Biochemist: What surface does this minibinder cover on Clostridium stage III sporulation protein D?

The target sequence is: MSLCNKVQERIIEEANYIITTKHTIRATAKAFNISKSTIYLDVTSRLFSINKDLYYEVRQVLEFNKKWRYSRGGKACQIRKRGKSLND

The starting binder, 78 residues long, is: DPYTREEASRILDEIFSILAEAARQNGVSAEEIRELLRFMAEIFLPDIESPEERRYQRRRAKEKAKELIEMVKEMEAQ

In silico complex, binder last:
């Protein structure tokens, strides 16, 4: 069972928006007036199933935004954490 | 707007289901699946407000990841 064409088109629009604007999932949700959980699923697991290359482009943006948010906010806190994995 | 426990559970279950179907239809390496699940959990888990719920969902994510990776490894052996 594949996603319908309209849903796939929306997912591609969301992906291109993130790639061009470098916005977060939260900001993208506001821009599209779609829930954050829907944007998240759209541009991660669903996009991976539709177009792996586009998924990895979006992923690079998401990783950059996560890294820079942590870097900027973490300067006041000297404790480094290994927050890039599921390991505790 | 943090995720409720029920939303977090639904999201995790849906990720697993979507990735399992993609692996069956398109083929995905076990290494790719491991990295996908790790990355997806890392961006999703911080949006869970309760530390207790985050720990619970992290444990569920690890269990589901193991299941999915085992499935994909069997498909790679074909």

Structural biologist: It covers a helical face where target Tyr40, Leu41, Phe48 and Tyr55 lie among basic residues, including Lys36, Arg46, Lys52 and Arg59. The binder's first two helices supply most of the contacts. All the structures and binding effects we discuss are computed, not measured. Each mutant is made from the best design so far, the incumbent, and replaces it only by ranking higher.

Biochemist: What does Met40Ala do in the binder's second helix?

Structural biologist: It ranks lower. The methionine rests against target Thr44, Ser45 and Tyr55, while its backbone hydrogen-bonds to target Tyr40. Alanine probably leaves that space underfilled, though the mutant has no reliable bound structure to inspect.

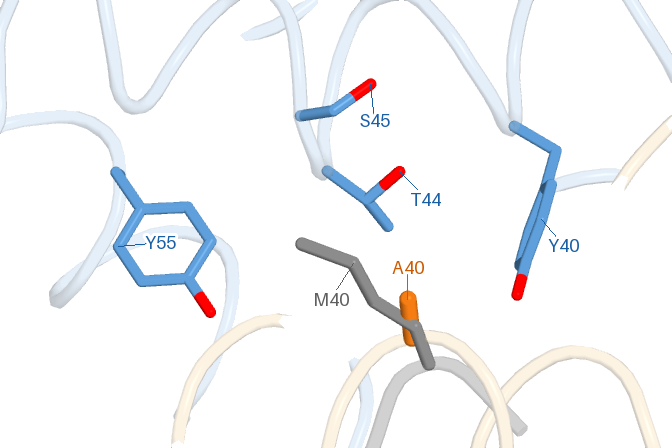
Met40Ala is shown with the old side chain gray, the new one orange, and target Tyr40, Thr44, Ser45 and Tyr55 blue. Here and below, any dashes link polar atoms that lie close in one sampled model; the text goes by what most predictions agree on, which may be fewer bonds.

Biochemist: And Phe39Val, next door?

Structural biologist: Predicted binding is much weaker. The ring lies across target Arg59, Leu62 and Glu63, and without it the binder's placement becomes uncertain. Valine is also hydrophobic, but presumably too short to span that patch.

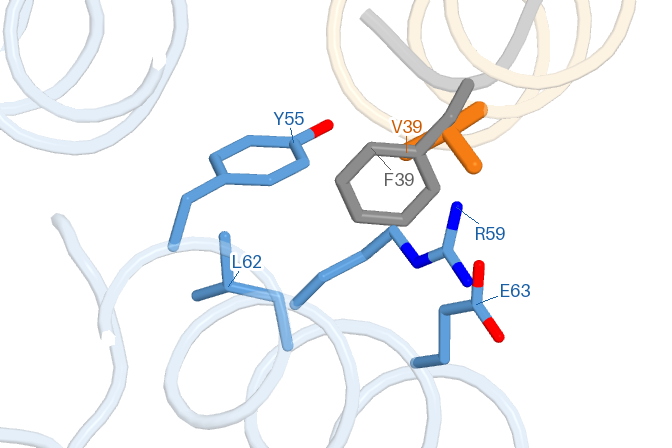
Phe39Val is shown beside target Tyr55, Arg59, Leu62 and Glu63.

Biochemist: What about Asn26Gln in the first helix?

Structural biologist: It is predicted to be helpful and becomes the incumbent. Asparagine has no consistent partner, whereas glutamine hydrogen-bonds to the backbone of target Ser49, plausibly because its extra methylene extends the amide's reach. Binder Glu32 also gains contact with target Phe48.

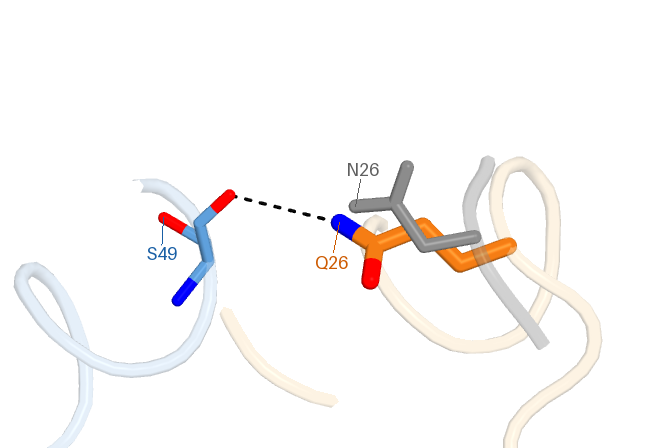
Asn26Gln is shown near target Ser49.

Biochemist: With Gln26 in place, how does Met40Ala fare?

Structural biologist: Predicted affinity decreases. The backbone hydrogen bond to target Tyr40 survives, but alanine cannot reach target Thr44, Ser45 or Tyr55. New contacts, from binder Ile15 to target Leu41 and binder Phe39 to target Tyr55, apparently do not compensate.

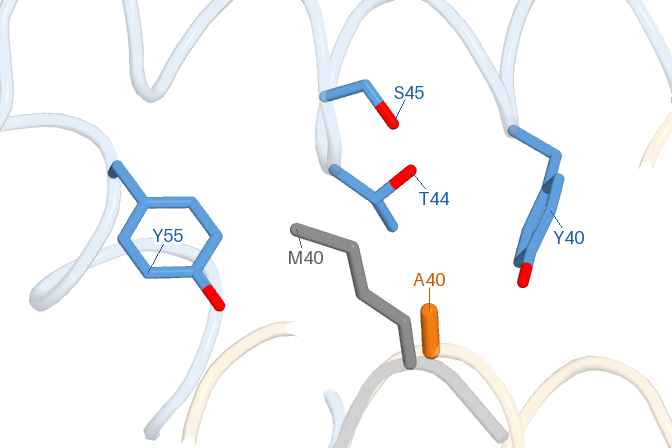
Met40Ala appears among target Tyr40, Thr44, Ser45 and Tyr55.

Biochemist: Suppose Gln26Gly, Glu32Val and Glu35Gly come together?

Structural biologist: That mutant ranks far lower, with no dependable binding geometry. It removes the amide that reaches target Ser49 and the acids that pair with target Lys52 and Arg59. Glycines may also loosen the helices, but these effects cannot be separated here.

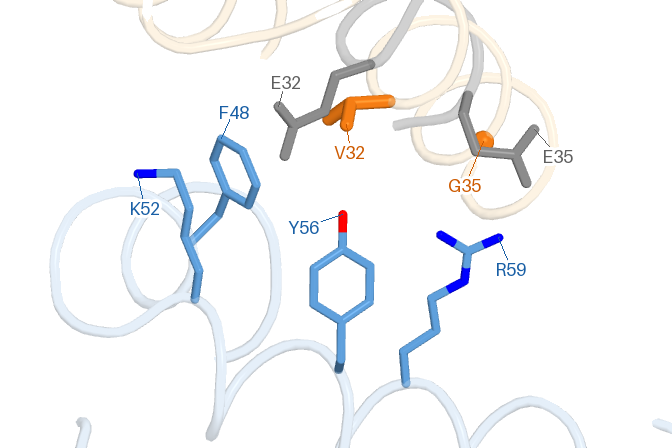
Glu32Val and Glu35Gly appear with target Phe48, Lys52, Tyr56 and Arg59.

Biochemist: And Glu32Asn alone?

Structural biologist: It is predicted to be very harmful. This second-helix glutamate leans on target Phe48 and forms a salt bridge with target Lys52. The mutant cannot be placed reliably, which suggests that a shorter, neutral side chain is a poor substitute.

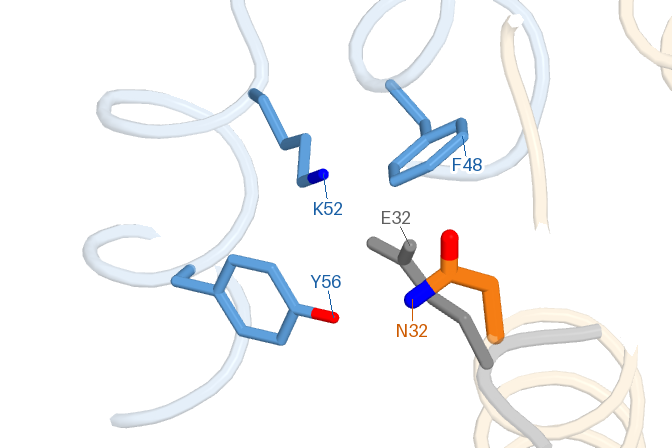
Glu32Asn is overlaid on the earlier pose, beside target Phe48, Lys52 and Tyr56.

Biochemist: How about Asp1Gln, Phe44Thr and Asp47Glu?

Structural biologist: Predicted binding is weaker. At the binder's N terminus, glutamine gives up salt bridges to target Arg26 and Lys36. Binder Glu47 still pairs with target Lys36 but not Arg69, while binder Thr44 keeps contact with target Tyr40 and adds a hydrogen bond. The lost charge pairs may outweigh that gain.

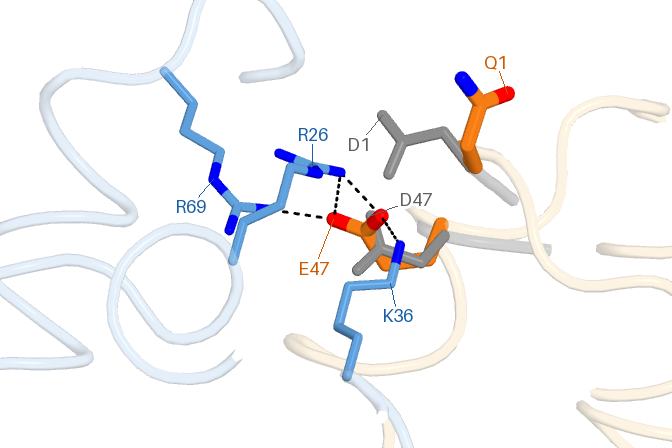
Asp47Glu and Asp1Gln are drawn with target Arg26, Lys36 and Arg69.

Biochemist: What happens with Glu14Arg in the first helix?

Structural biologist: Predicted affinity decreases sharply, and no trustworthy complex emerges. The glutamate touches target Leu41 and pairs with target Arg46, so reversing its charge probably turns attraction into repulsion.

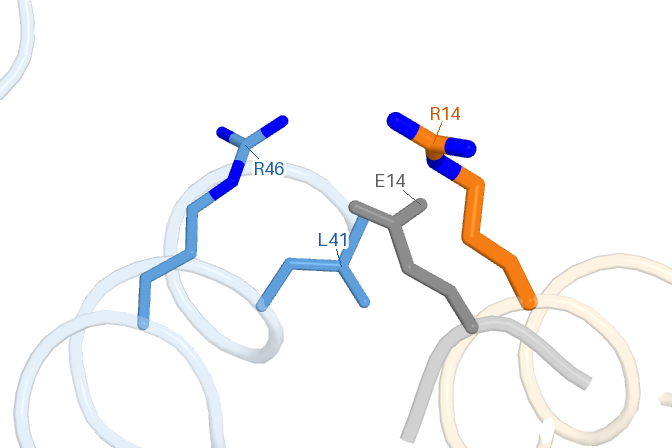
Glu14Arg is drawn beside target Leu41 and Arg46.

Biochemist: How does Met40Ile compare with the incumbent?

Structural biologist: It ranks much lower, and its bound arrangement is unresolved. Flexible methionine fits against target Thr44, Ser45 and Tyr55. Isoleucine branches close to the backbone and may crowd that spot.

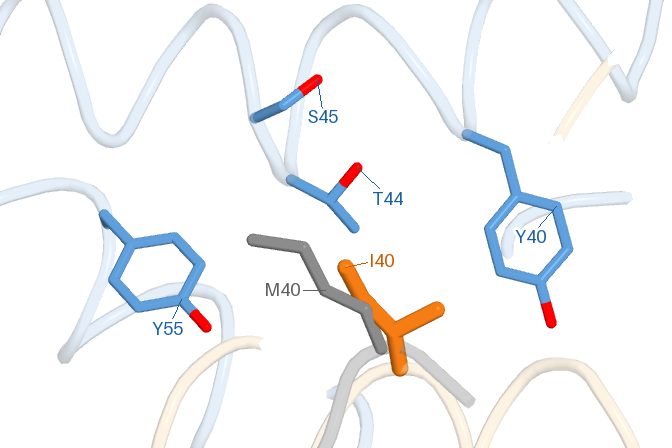
Met40Ile is shown with target Tyr40, Thr44, Ser45 and Tyr55.

Biochemist: And Ile15Leu in the first helix?

Structural biologist: Predicted binding is much stronger, making this the incumbent. Leucine keeps the contact with target Tyr40 and also reaches target Ser45, which binder Met40 stops touching. Binder Glu42 now meets target Lys66. Moving the branch one carbon outward may let the helices seat better.

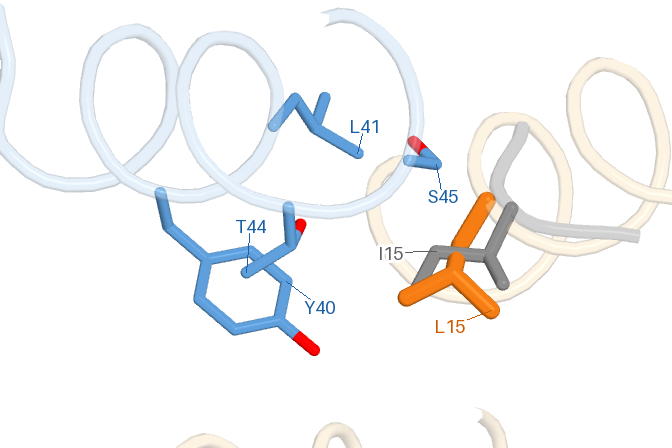
Ile15Leu appears beside target Tyr40, Leu41, Thr44 and Ser45.

Biochemist: What does Met40Ala do alongside Leu15?

Structural biologist: It is predicted to be harmless, ranking about the same, so the incumbent stays. Alanine keeps the backbone bond, and binder Phe39 takes over the contacts with target Thr44 and Tyr55, though some peripheral contacts disappear. Perhaps Leu15 makes the methionine dispensable: a mutation's cost can depend on its neighbours.

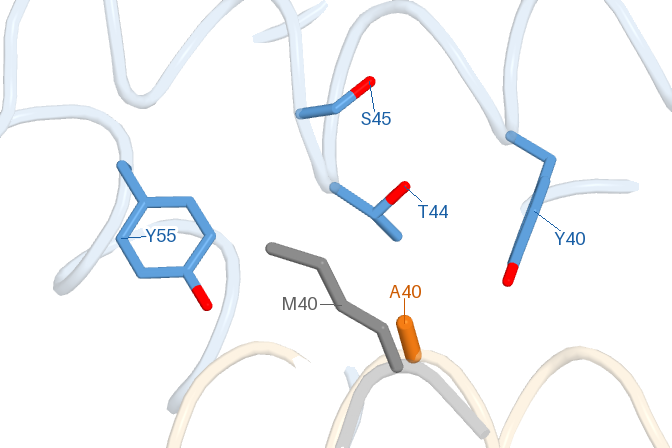
Met40Ala is drawn against target Tyr40, Thr44, Ser45 and Tyr55.

Biochemist: What if Met40Ala comes with Phe16Met and Pro46Glu?

Structural biologist: Predicted affinity increases, and all three enter the incumbent. Unlike the proline, binder Glu46 engages the target, lying against its Lys66 and forming a salt bridge with its Arg69. Binder Ala40 keeps only the backbone bond, position 16 has no stable contact either way, and Gln26 loses its hydrogen bond. The new charge pair is a plausible cause, but no mutant isolates it.

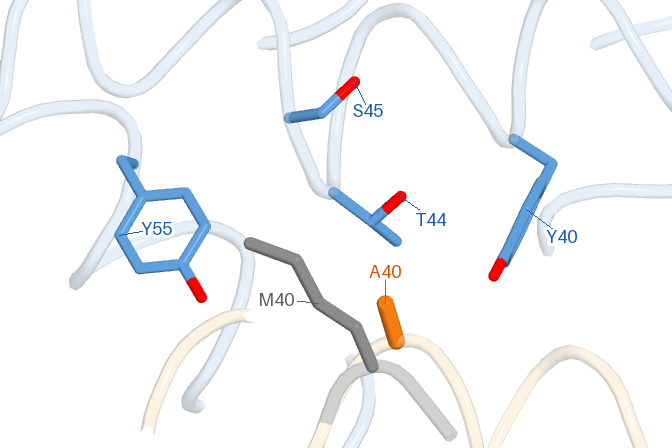
Met40Ala is pictured with target Tyr40, Thr44, Ser45 and Tyr55.

Biochemist: How do Leu19Thr, Phe39Ser and Phe44Val fare?

Structural biologist: Together they are predicted to be very harmful, leaving the binding mode undefined. In the incumbent, Leu19 touches target Ser45, Phe39 covers the patch around target Leu62, and Phe44 meets target Tyr40. Shrinking all three probably sacrifices too much buried surface.

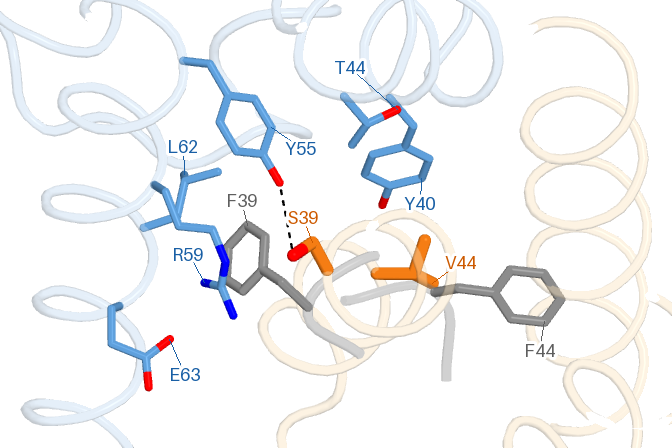
Phe39Ser and Phe44Val appear with target Tyr40, Thr44, Tyr55, Arg59, Leu62 and Glu63.

Biochemist: And Ile18Glu, Gln25Ser and Ile43Trp?

Structural biologist: The mutant ranks far lower. Tryptophan reaches beyond target Tyr40 to the target's Ile25, Val43, Thr44 and Leu62, while binder position 25 loses only a glancing touch. However, binder Glu18 trades packing against target Leu41, Ser45 and Arg46 for a hydrogen bond to Ser45, and binder Glu14 and Glu32 lose their salt bridges. A partly buried charge or an oversized ring could be responsible.

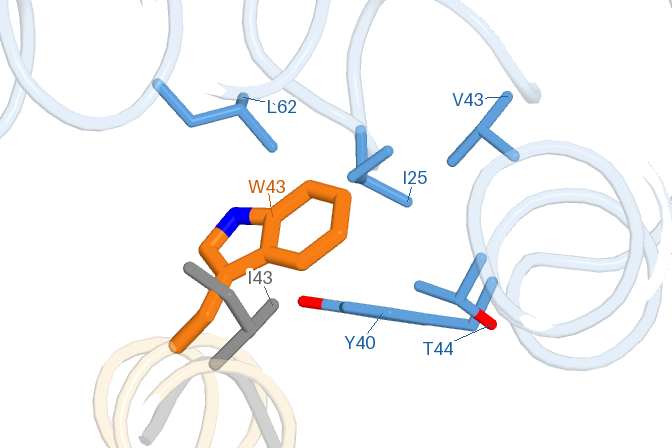
Ile43Trp is shown among target Ile25, Tyr40, Val43, Thr44 and Leu62.

Biochemist: What about Ile18Glu with Gln26Ile and Phe39Gln?

Structural biologist: Predicted binding is far weaker, with no credible placement. Polar groups replace the hydrophobic side chains facing target Leu41 and Leu62, and the glutamine beside target Ser49 is gone. Lost hydrophobic packing seems likely, though no single mutation can be blamed.

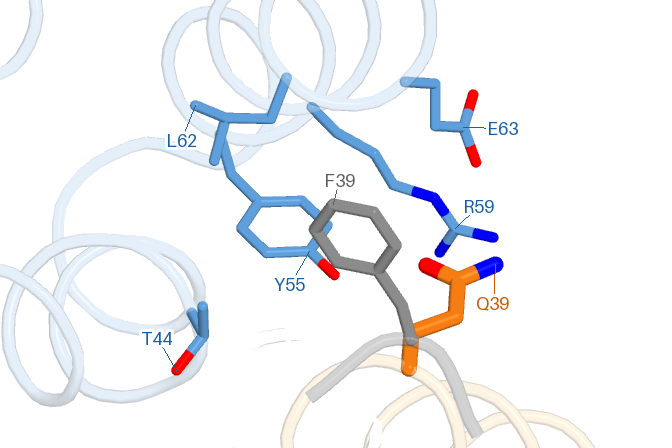
Phe39Gln is overlaid on the earlier pose, near target Thr44, Tyr55, Arg59, Leu62 and Glu63.

Biochemist: What comes of Leu15Ile, Ala20Gly and Gln25Glu?

Structural biologist: Predicted affinity decreases. Binder position 15 switches from target Leu41, its partner in this incumbent, to target Tyr40, and binder Asp47 loses its packing against target Lys36. Neither Gly20 nor Glu25 holds a contact with the target. This fits a preference for Leu15, although glycine could also weaken the helix.

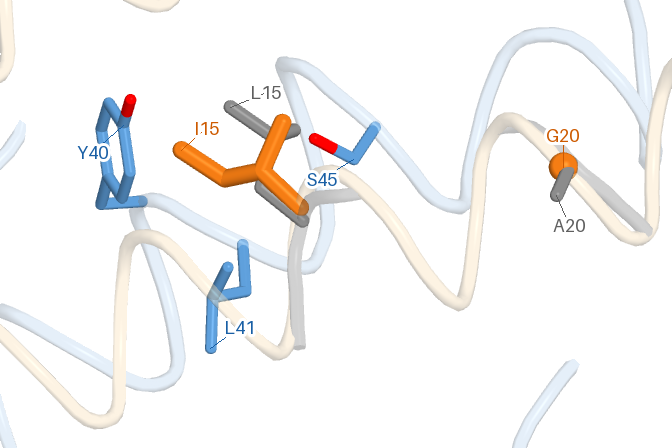
Leu15Ile and Ala20Gly appear near target Tyr40, Leu41 and Ser45, with the old binder overlaid on the new pose.

Biochemist: And Gln26Val, Ala40Leu and Asp47Leu?

Structural biologist: That combination ranks much lower. Binder Leu40 reaches target Thr44, but the valine lets go of target Ser49, and binder Leu47 lies against target Tyr40 instead of pairing with target Lys36. Extra hydrophobic contact apparently cannot make up for those interactions.

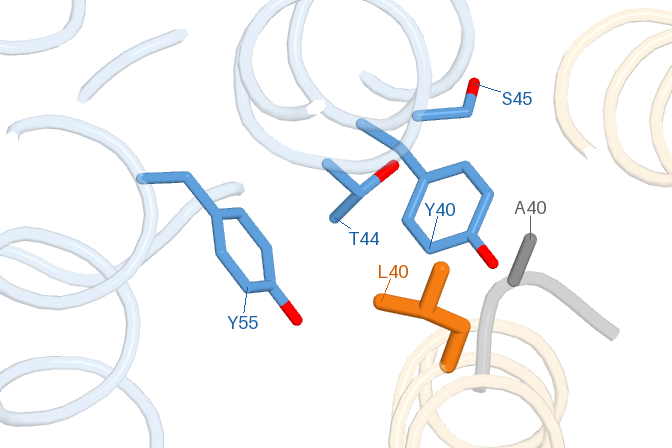
Ala40Leu is shown beside target Tyr40, Thr44, Ser45 and Tyr55.

Biochemist: How about Leu19Glu, Gln25His and Asp47Ala?

Structural biologist: Predicted affinity decreases greatly, and the complex is too uncertain to interpret. Binder Gln25 only grazes the target's N terminus, so likelier causes are the charge introduced where leucine meets target Ser45 and the lost salt bridge to target Lys36.

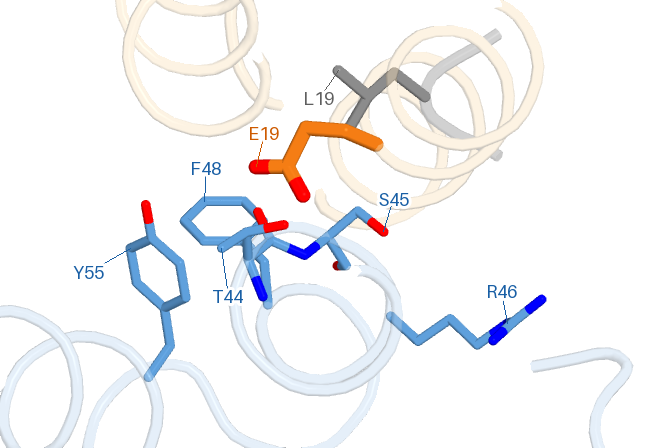
Leu19Glu is overlaid on the earlier pose, with target Thr44, Ser45, Arg46, Phe48 and Tyr55.

Biochemist: What does Leu36Phe do in the second helix?

Structural biologist: It is predicted to be harmful. The ring keeps leucine's contacts with target Phe48 and Tyr55 and adds target Thr44 and Ser45. Binder Gln26 regains its hydrogen bond, but binder Leu19 shifts from target Ser45 to Phe48, and binder Ile18 loses target Leu41. The added bulk may displace well-fitted neighbours.

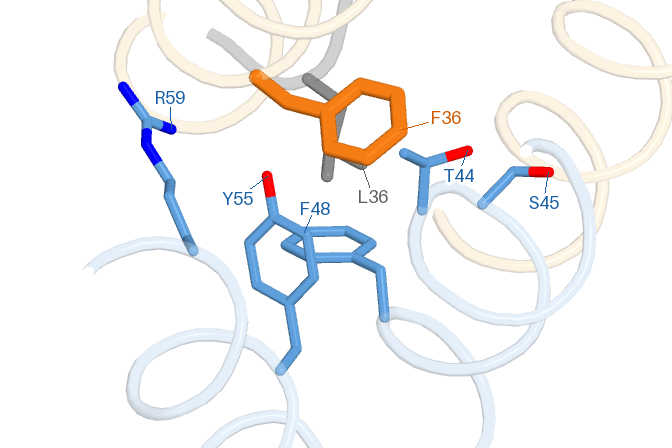
Leu36Phe appears among target Thr44, Ser45, Phe48, Tyr55 and Arg59.

Biochemist: Which design ranks highest overall?

Structural biologist: The one carrying Ile15Leu, Phe16Met, Asn26Gln, Met40Ala and Pro46Glu. Its predicted binding is much stronger than the starting design's, and its interface is modelled with confidence.

Its sequence is: DPYTREEASRILDELMSILAEAARQQGVSAEEIRELLRFAAEIFLEDIESPEERRYQRRRAKEKAKELIEMVKEMEAQ

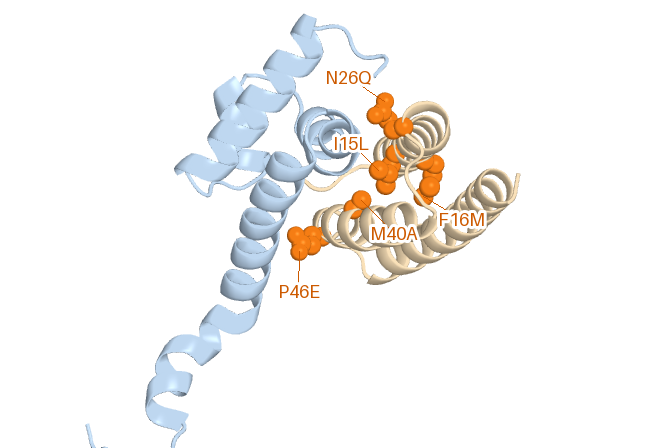
The final complex has the target in pale blue and the binder in pale orange, with side chains that differ from the start as orange spheres.

Biochemist: So what does this target want from a binder?

Structural biologist: The predictions favor a closely fitted hydrophobic centre. On the binder's first helix, that means leucine rather than isoleucine at 15, with Ile18 and Leu19, over target Leu41 and Ser45. On the second, it means Leu36 against target Phe48 and Tyr55, the Phe39 ring over target Leu62, and Ile43 and Phe44 around target Tyr40. Alanine suffices at binder position 40 once Leu15 is present.

Around that centre, they favor binder Gln26 beside target Ser49, and acids facing the basic rim: binder Glu14, Glu32, Glu46 and Asp47 pair with target Arg46, Lys52, Arg69 and Lys36, respectively. Support for binder positions 18, 19, 43, 44, 46 and 47 is less direct, since they change only in combinations. The predictions argue against removing or reversing those charges, shrinking Phe39, putting polar groups in the centre, placing isoleucine at 40, or adding bulk at 36 or 43 merely to touch more of the target.